Interviewer: The target is a PqqD family protein from Candidatus Thiosymbion oneisti: MTPLPKEITISSKLLFQELGDETVLLDLENELYYSLDEVGMRLWQLFAENGNPEAAMKQLLTEYDVDEARLRKDMHVLIDELREAKLITVIP

The starting design is a nanobody, numbered sequentially along its chain: QVQLQESGGGSVQAGGSLTLSCAASGYTIEDSTMGWFRQAPGKENEGVAAIIGIFKFKTYADSVKGRFTISRDNAKDTVYLRMNSLKPEDTAIYYCASTDYDDDGGLAYDYWGQGTQVTVSS

Structure prediction before any mutation:
Amino acid sequence: MTPLPKEITISSKLLFQELGDETVLLDLENELYYSLDEVGMRLWQLFAENGNPEAAMKQLLTEYDVDEARLRKDMHVLIDELREAKLITVIP
Amino acid sequence: QVQLQESGGGSVQAGGSLTLSCAASGYTIEDSTMGWFRQAPGKENEGVAAIIGIFKFKTYADSVKGRFTISRDNAKDTVYLRMNSLKPEDTAIYYCASTDYDDDGGLAYDYWGQGTQVTVSS
């Protein structure tokens, strides 16, 4: 399995807002918004607490009934998307 | 064994709407990463929209934000791209793609459909 990045940093210019059962991330600098559901919001909270994706994945595995290989692959895709959108910075 | 079949393409005037469908067989789309991509003549393939795994995170290219919406119906194993306020620049072949969770090669999207043509006339 390909390891997740060791450290990420969340952009300080993001705001979040609950809209019903979704959470919306607002990028004020670029006037963009994104939506997350319960699991996505939980991941975001874990990133905010600790910028270590492997630790965040391990915590999610204790909280949700999900396969590690599936979660790891989805986290790779998500981190790439968040980095491309400049919502996070990946630290080598 | 995995097949993705796009439908719903066609010709439309600028300002019009189309909804693309991607039906999956041999593949369970529930909580799977699914994406829509497009390729215009002479241009590189570009991501249009995606819904990412169990996180349900939805992303859109800047050029389609506010006009396109990705969604899925897990009961039908179908993902959709609702396209509103279409522009001639949206003319392209649109592809549905998904993640192969049994492949640890690191690619984000491993399964691809054959594509459906969308043509927007001015």

How does it sit?

Designer: Mostly against the target's helices. From CDR2, Phe55 reaches among target Val39, Leu43, Leu71, Met75 and Leu78, flanked by the binder's Ile52, Ile54 and Phe57. CDR1 and CDR3 make polar contacts with target Arg70, Lys73 and Asp74. All structures and binding outcomes here are computed, not measured. Each step alters the parent sequence, meaning the best design so far.

Interviewer: In CDR1, Ser32 hydrogen-bonds to target Arg70. Does Ser32Gly raise predicted binding?

Designer: It doesn't; it lowers it. Glycine only grazes Arg70, and the missing hydroxyl probably explains the loss.

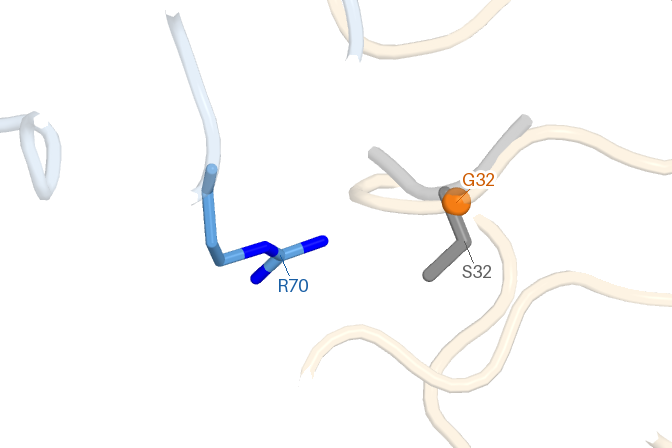
Ser32Gly beside target Arg70, with the old side chain gray, the new one orange and target residues blue. These views use one predicted model apiece and draw its polar contacts as dashes; a bond that most other predictions lack is treated as absent in the text.

Interviewer: Asp104 in CDR3 just brushes target Thr2. True or false: with Asp104Thr, predicted binding falls below the parent's.

Designer: False; it is about the same. Threonine rests against target Met1, apparently too peripheral a contact to matter.

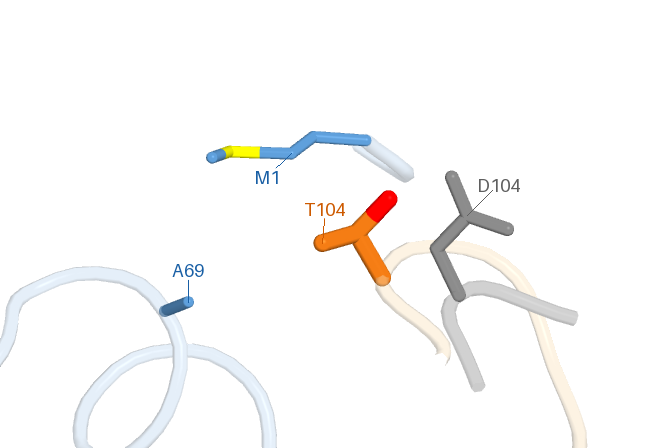
Asp104Thr with target Met1 and Ala69.

Interviewer: Ile52 touches target Val77, Leu78 and Glu81. Tyr101, in CDR3, lies against target Arg70, Lys73 and Asp74, hydrogen-bonding to the last. Is Ile52Leu with Tyr101His an improvement or a liability?

Designer: A predicted liability. Leucine loses Leu78, histidine keeps only Arg70, and the binder's Ser32 and Thr33 lose their hydrogen bonds to Arg70 and Asp74. Either change could be responsible.

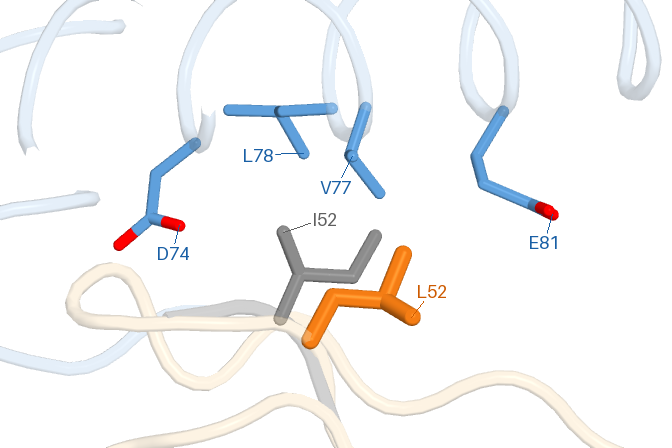
Ile52Leu with target Asp74, Val77, Leu78 and Glu81.

Interviewer: Thr59 in CDR2 leans on target Glu81. Estimate the effect of Thr59Ile together with Tyr101Gln, which replaces the ring beside target Asp74.

Designer: They likely impair binding severely. No reliable placement emerges, so there are no new contacts to read. Losing the ring may matter, but the changes can't be separated.

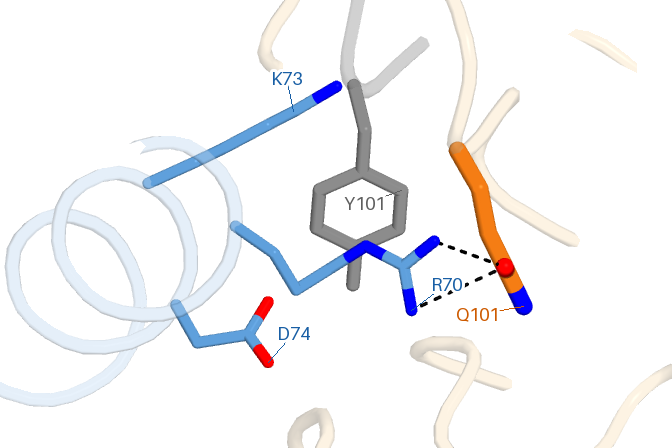
Tyr101Gln with target Arg70, Lys73 and Asp74.

Interviewer: Phe55 occupies that hydrophobic pocket, while Lys58 in CDR2 skims target Tyr34 and Ser35. Does binding survive Phe55His and Lys58Asn intact?

Designer: No, it is predicted to weaken drastically, and the pose becomes uncertain. A polar ring should suit leucine and methionine neighbours poorly, though Lys58Asn may contribute.

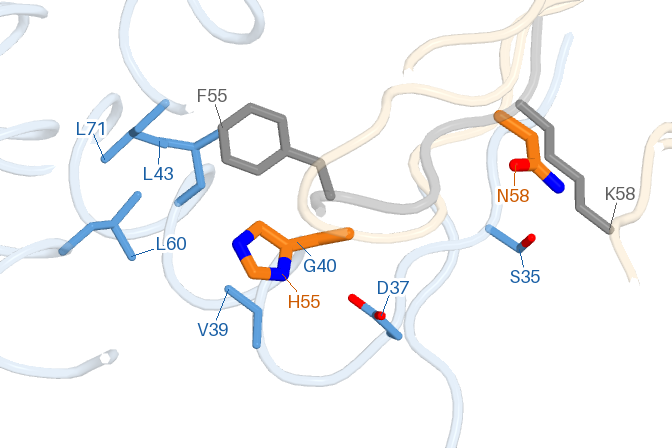
Phe55His and Lys58Asn with target residues including Ser35, Val39, Leu43 and Leu71.

Interviewer: Ile54 touches target Val39 and Val66, and Ile52 sits by target Val77 and Leu78. What do Ile52His and Ile54Lys do together?

Designer: They greatly impair predicted binding, leaving no trustworthy pose. Both put polar groups against nonpolar surface, a plausible cause.

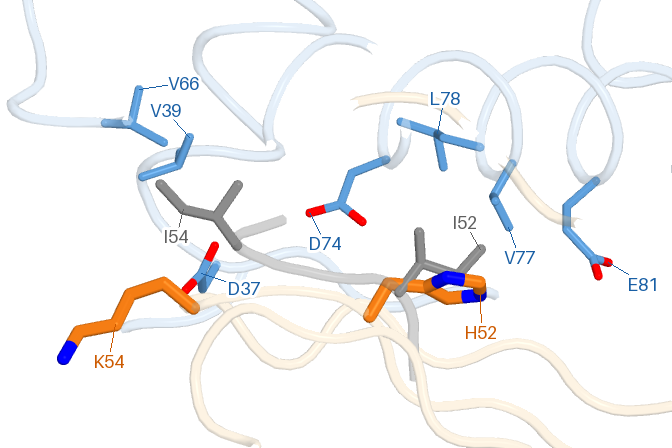
Ile54Lys and Ile52His laid onto the parent's pose, with target residues including Val39, Val66, Val77 and Leu78.

Interviewer: Ile52Met and Tyr101Phe replace the isoleucine by target Leu78 and the tyrosine bonded to target Asp74. Do they raise binding?

Designer: They don't; the prediction drops. Methionine keeps only target Glu81, phenylalanine only target Arg70, and both CDR1 side-chain hydrogen bonds disappear. Hydrophobicity alone seems insufficient: isoleucine's shape, tyrosine's hydroxyl or both may count.

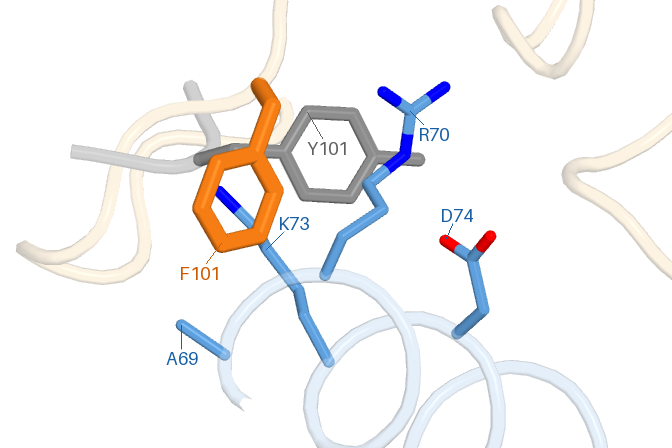
Tyr101Phe with target Ala69, Arg70, Lys73 and Asp74.

Interviewer: Back to Thr59, against target Glu81. True or false: Thr59Arg binds less well than the parent.

Designer: False; it is predicted to bind about as well. Arginine forms a salt bridge with Glu81, hydrogen-bonds to its backbone and touches target Ala85. Exposed charge pairs often barely repay the water they displace, which may apply here.

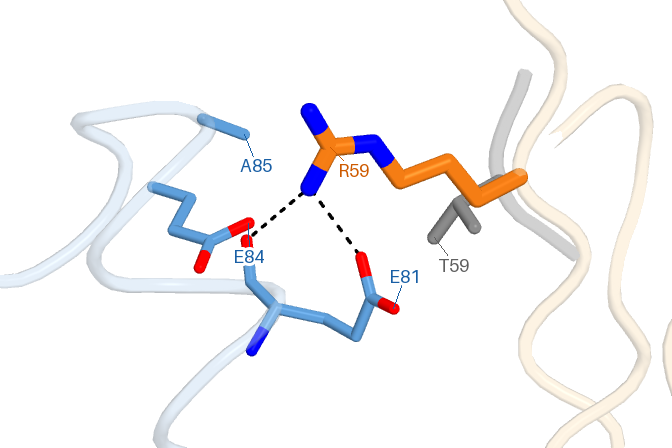
Thr59Arg with target Glu81, Glu84 and Ala85.

Interviewer: Asp31 in CDR1 hydrogen-bonds to target Arg70 through its backbone. Does Asp31Ile help or hurt?

Designer: It hurts predicted binding. Isoleucine keeps that bond and leans against Arg70, but the binder's Ser32 and Thr33 lose their hydrogen bonds. The new contact may come at its neighbours' expense.

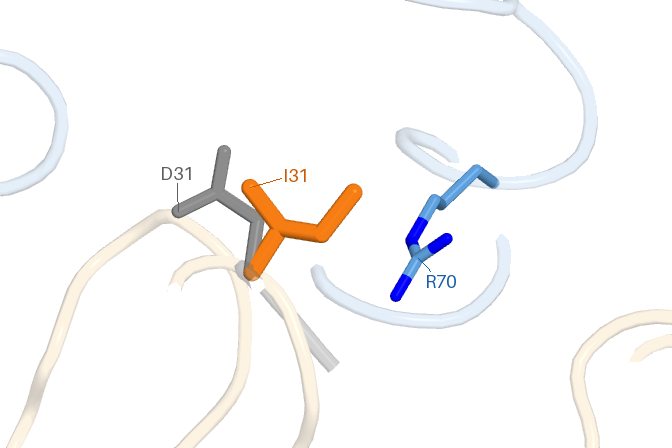
Asp31Ile beside target Arg70.

Interviewer: Lys58 makes only glancing contact with target Tyr34 and Ser35. What is your estimate for Lys58Ser?

Designer: It likely impairs binding. Serine's contacts are equally faint, so they don't explain it, although the binder's Ser32 again lets go of target Arg70.

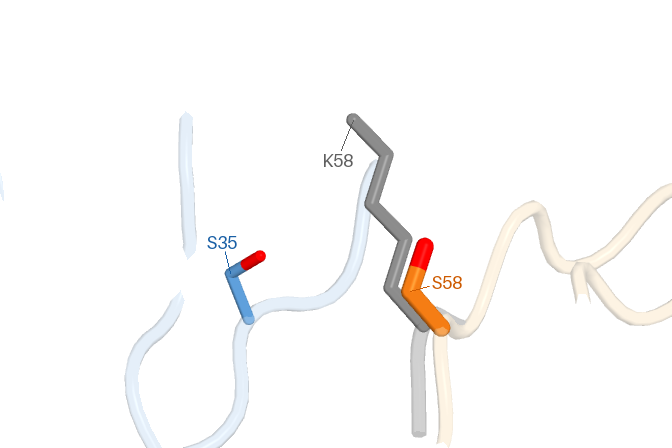
Lys58Ser beside target Ser35.

Interviewer: Now Ile52His alone, where isoleucine meets target Val77, Leu78 and Glu81. Does binding stay intact?

Designer: No, it weakens in the prediction. Histidine retains only Val77. Like leucine and methionine, it misses Leu78, suggesting that isoleucine's branched shape fits particularly well. The drop is smaller than when Ile54Lys accompanies it.

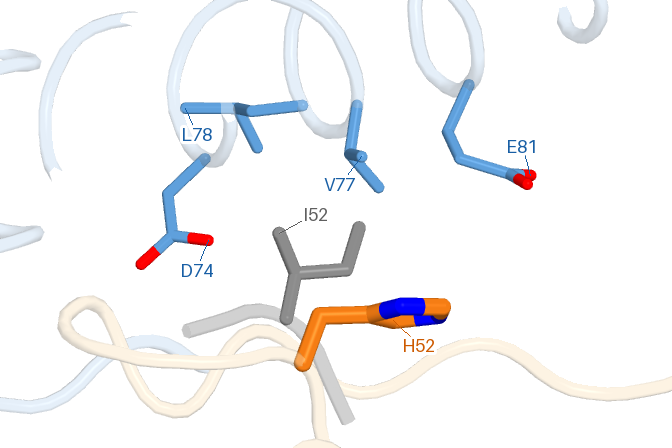
Ile52His with target Asp74, Val77, Leu78 and Glu81.

Interviewer: Explain what Ile54Thr does, replacing the side chain against target Val39 and Val66.

Designer: It sharply impairs predicted binding, and no dependable pose remains. Threonine is branched too, but smaller and polar. Together with the lysine variant, that suggests this spot needs nonpolar bulk.

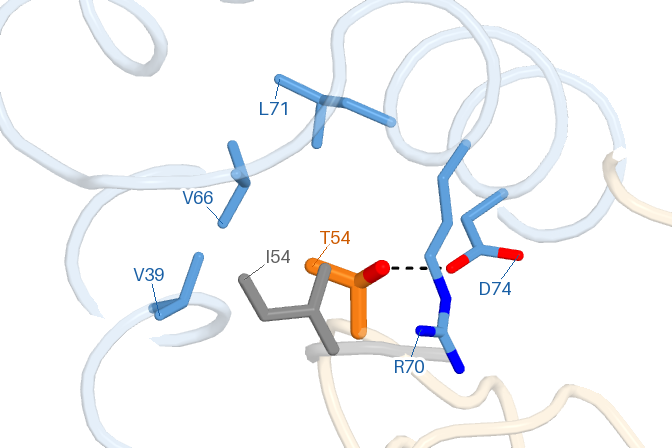
Ile54Thr with target residues including Val39, Val66 and Leu71.

Interviewer: Ala108 in CDR3 hardly reaches target Val77. Say whether Ala108Val raises binding.

Designer: It does, in the prediction. Valine settles against Val77, its extra methyl groups probably closing a hydrophobic gap. The binder's Asp31 loses its backbone bond to target Arg70, yet this becomes the parent sequence.

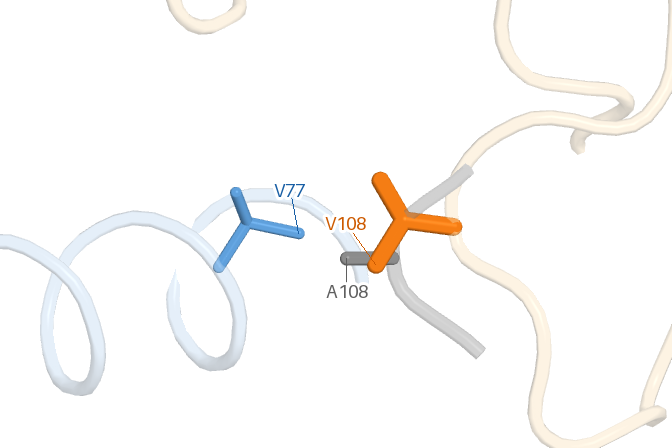
Ala108Val beside target Val77.

Interviewer: Gly53 in CDR2 lightly touches target Asp74. True or false: with Gly53Ala, the binder no longer matches the new parent.

Designer: True, it is predicted to bind far less well, with no credible placement. There may be no room for a methyl group, or the loop may need a backbone shape that glycine allows.

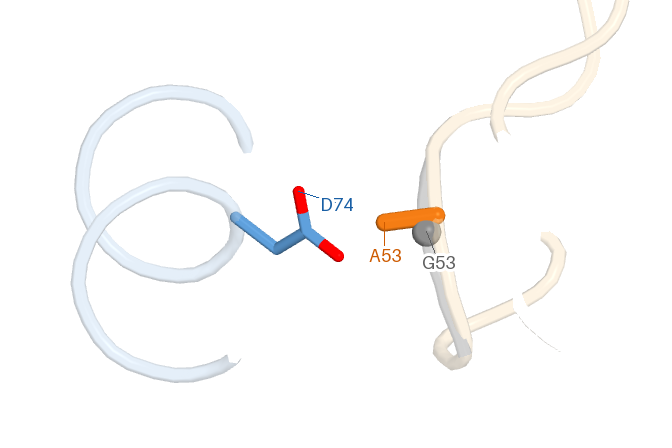
Gly53Ala beside target Asp74.

Interviewer: Pair Gly53Ala, by target Asp74, with Tyr101Val, which removes the ring spanning target Arg70, Lys73 and Asp74. Improvement or liability?

Designer: A large predicted liability. Alanine still only grazes Asp74, valine touches target Ala69 and Arg70, and the binder's Lys56 loses its salt bridge to target Asp37. Gly53Ala is very costly alone, so valine's share is unclear.

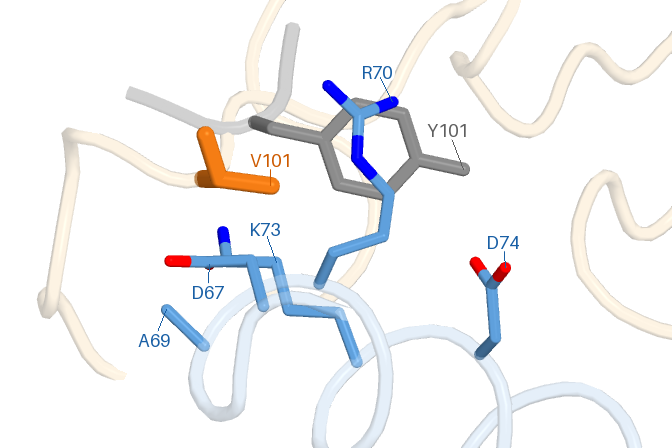
Tyr101Val with target residues including Ala69, Arg70 and Asp74.

Interviewer: Lys56 in CDR2 makes that salt bridge with target Asp37, and Gly106 in CDR3 has no lasting target contact. Estimate the effect of Lys56Ser with Gly106Pro.

Designer: They likely improve binding, and both enter the parent sequence. Serine hydrogen-bonds to Asp37, and the binder's Lys58 gains a salt bridge with target Glu22. Proline makes no steady contact but might stiffen its loop. Neither change can take sole credit.

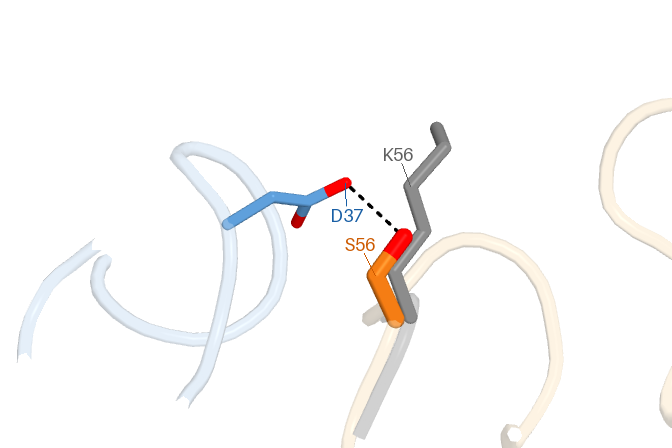
Lys56Ser beside target Asp37.

Interviewer: In CDR3, Asp100's backbone hydrogen-bonds to target Lys73, and Tyr101 bonds to target Asp74. Does binding survive Asp100Arg and Tyr101Leu?

Designer: No, the modelled binding weakens greatly. Arginine scarcely reaches Lys73, and leucine only skims target Arg70. Positive charge near those basic residues, the missing tyrosine or both could be responsible.

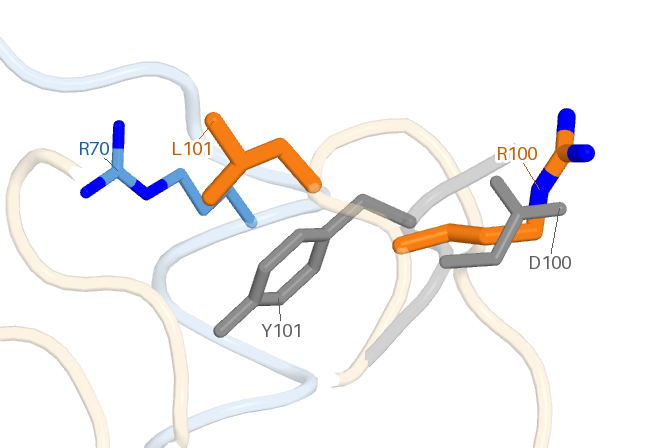
Tyr101Leu and Asp100Arg near target Arg70, with the parent laid onto the new pose.

Interviewer: And what does Tyr101Glu do alone, replacing the ring against target Arg70, Lys73 and Asp74?

Designer: It impairs predicted binding heavily. Glutamate forms a salt bridge with Arg70 but brings its negative charge close to Asp74, and both CDR1 side-chain hydrogen bonds go. Every design lacking this tyrosine fares worse, suggesting that its ring and hydroxyl together suit this mixed-charge patch.

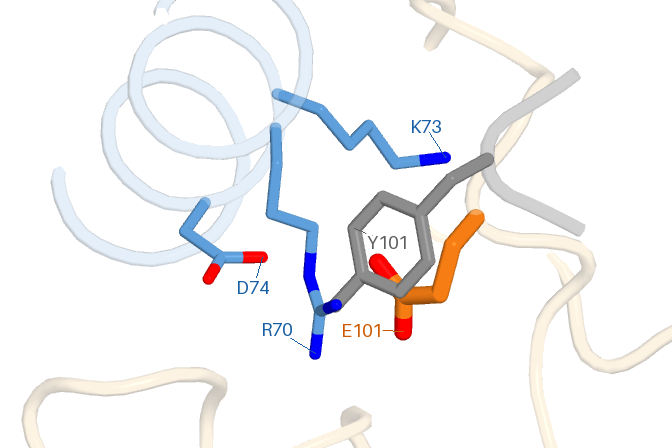
Tyr101Glu with target Arg70, Lys73 and Asp74.

Interviewer: Which design comes out best?

Designer: The one carrying Lys56Ser, Gly106Pro and Ala108Val, predicted to bind far better than the start, with a confidently modelled interface: QVQLQESGGGSVQAGGSLTLSCAASGYTIEDSTMGWFRQAPGKENEGVAAIIGIFSFKTYADSVKGRFTISRDNAKDTVYLRMNSLKPEDTAIYYCASTDYDDDGPLVYDYWGQGTQVTVSS

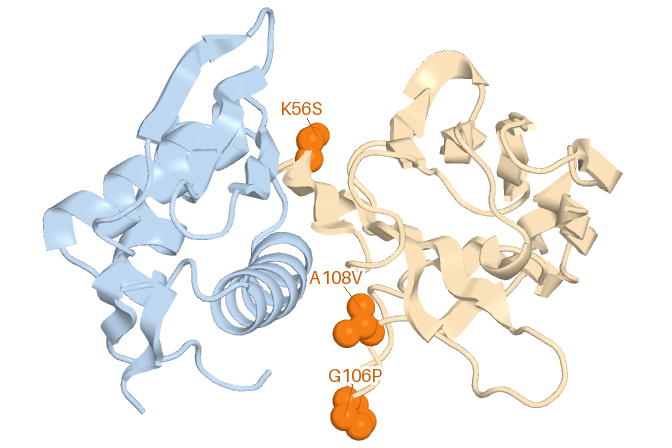
The final complex, with the target pale blue, the binder pale orange and side chains that differ from the start as orange spheres.

Interviewer: What does this target want from a binder?

Designer: The predictions favor a closely fitted hydrophobic CDR2: Phe55 in the target's pocket, Ile54 against target Val39, Ile52 against target Val77 and Leu78, and Phe57 by target Tyr34 and Leu82, with glycine kept at 53. In CDR3, Val108 adds nonpolar contact with target Val77.

Around that core, they favor hydroxyl side chains: Ser32 for target Arg70, and Thr33 and Tyr101 for target Asp74. CDR3 backbone bonds hold target Lys73, and Lys58 pairs with target Glu22. Ser56, facing target Asp37, and Pro106 are supported only as a pair. Binder positions 59 and 104 show some tolerance.

The predictions argue against polar side chains in the core, any side chain at 53, and giving up Tyr101. They also discourage chasing salt bridges for their own sake, since neither Arg59 nor Glu101 improves on its parent.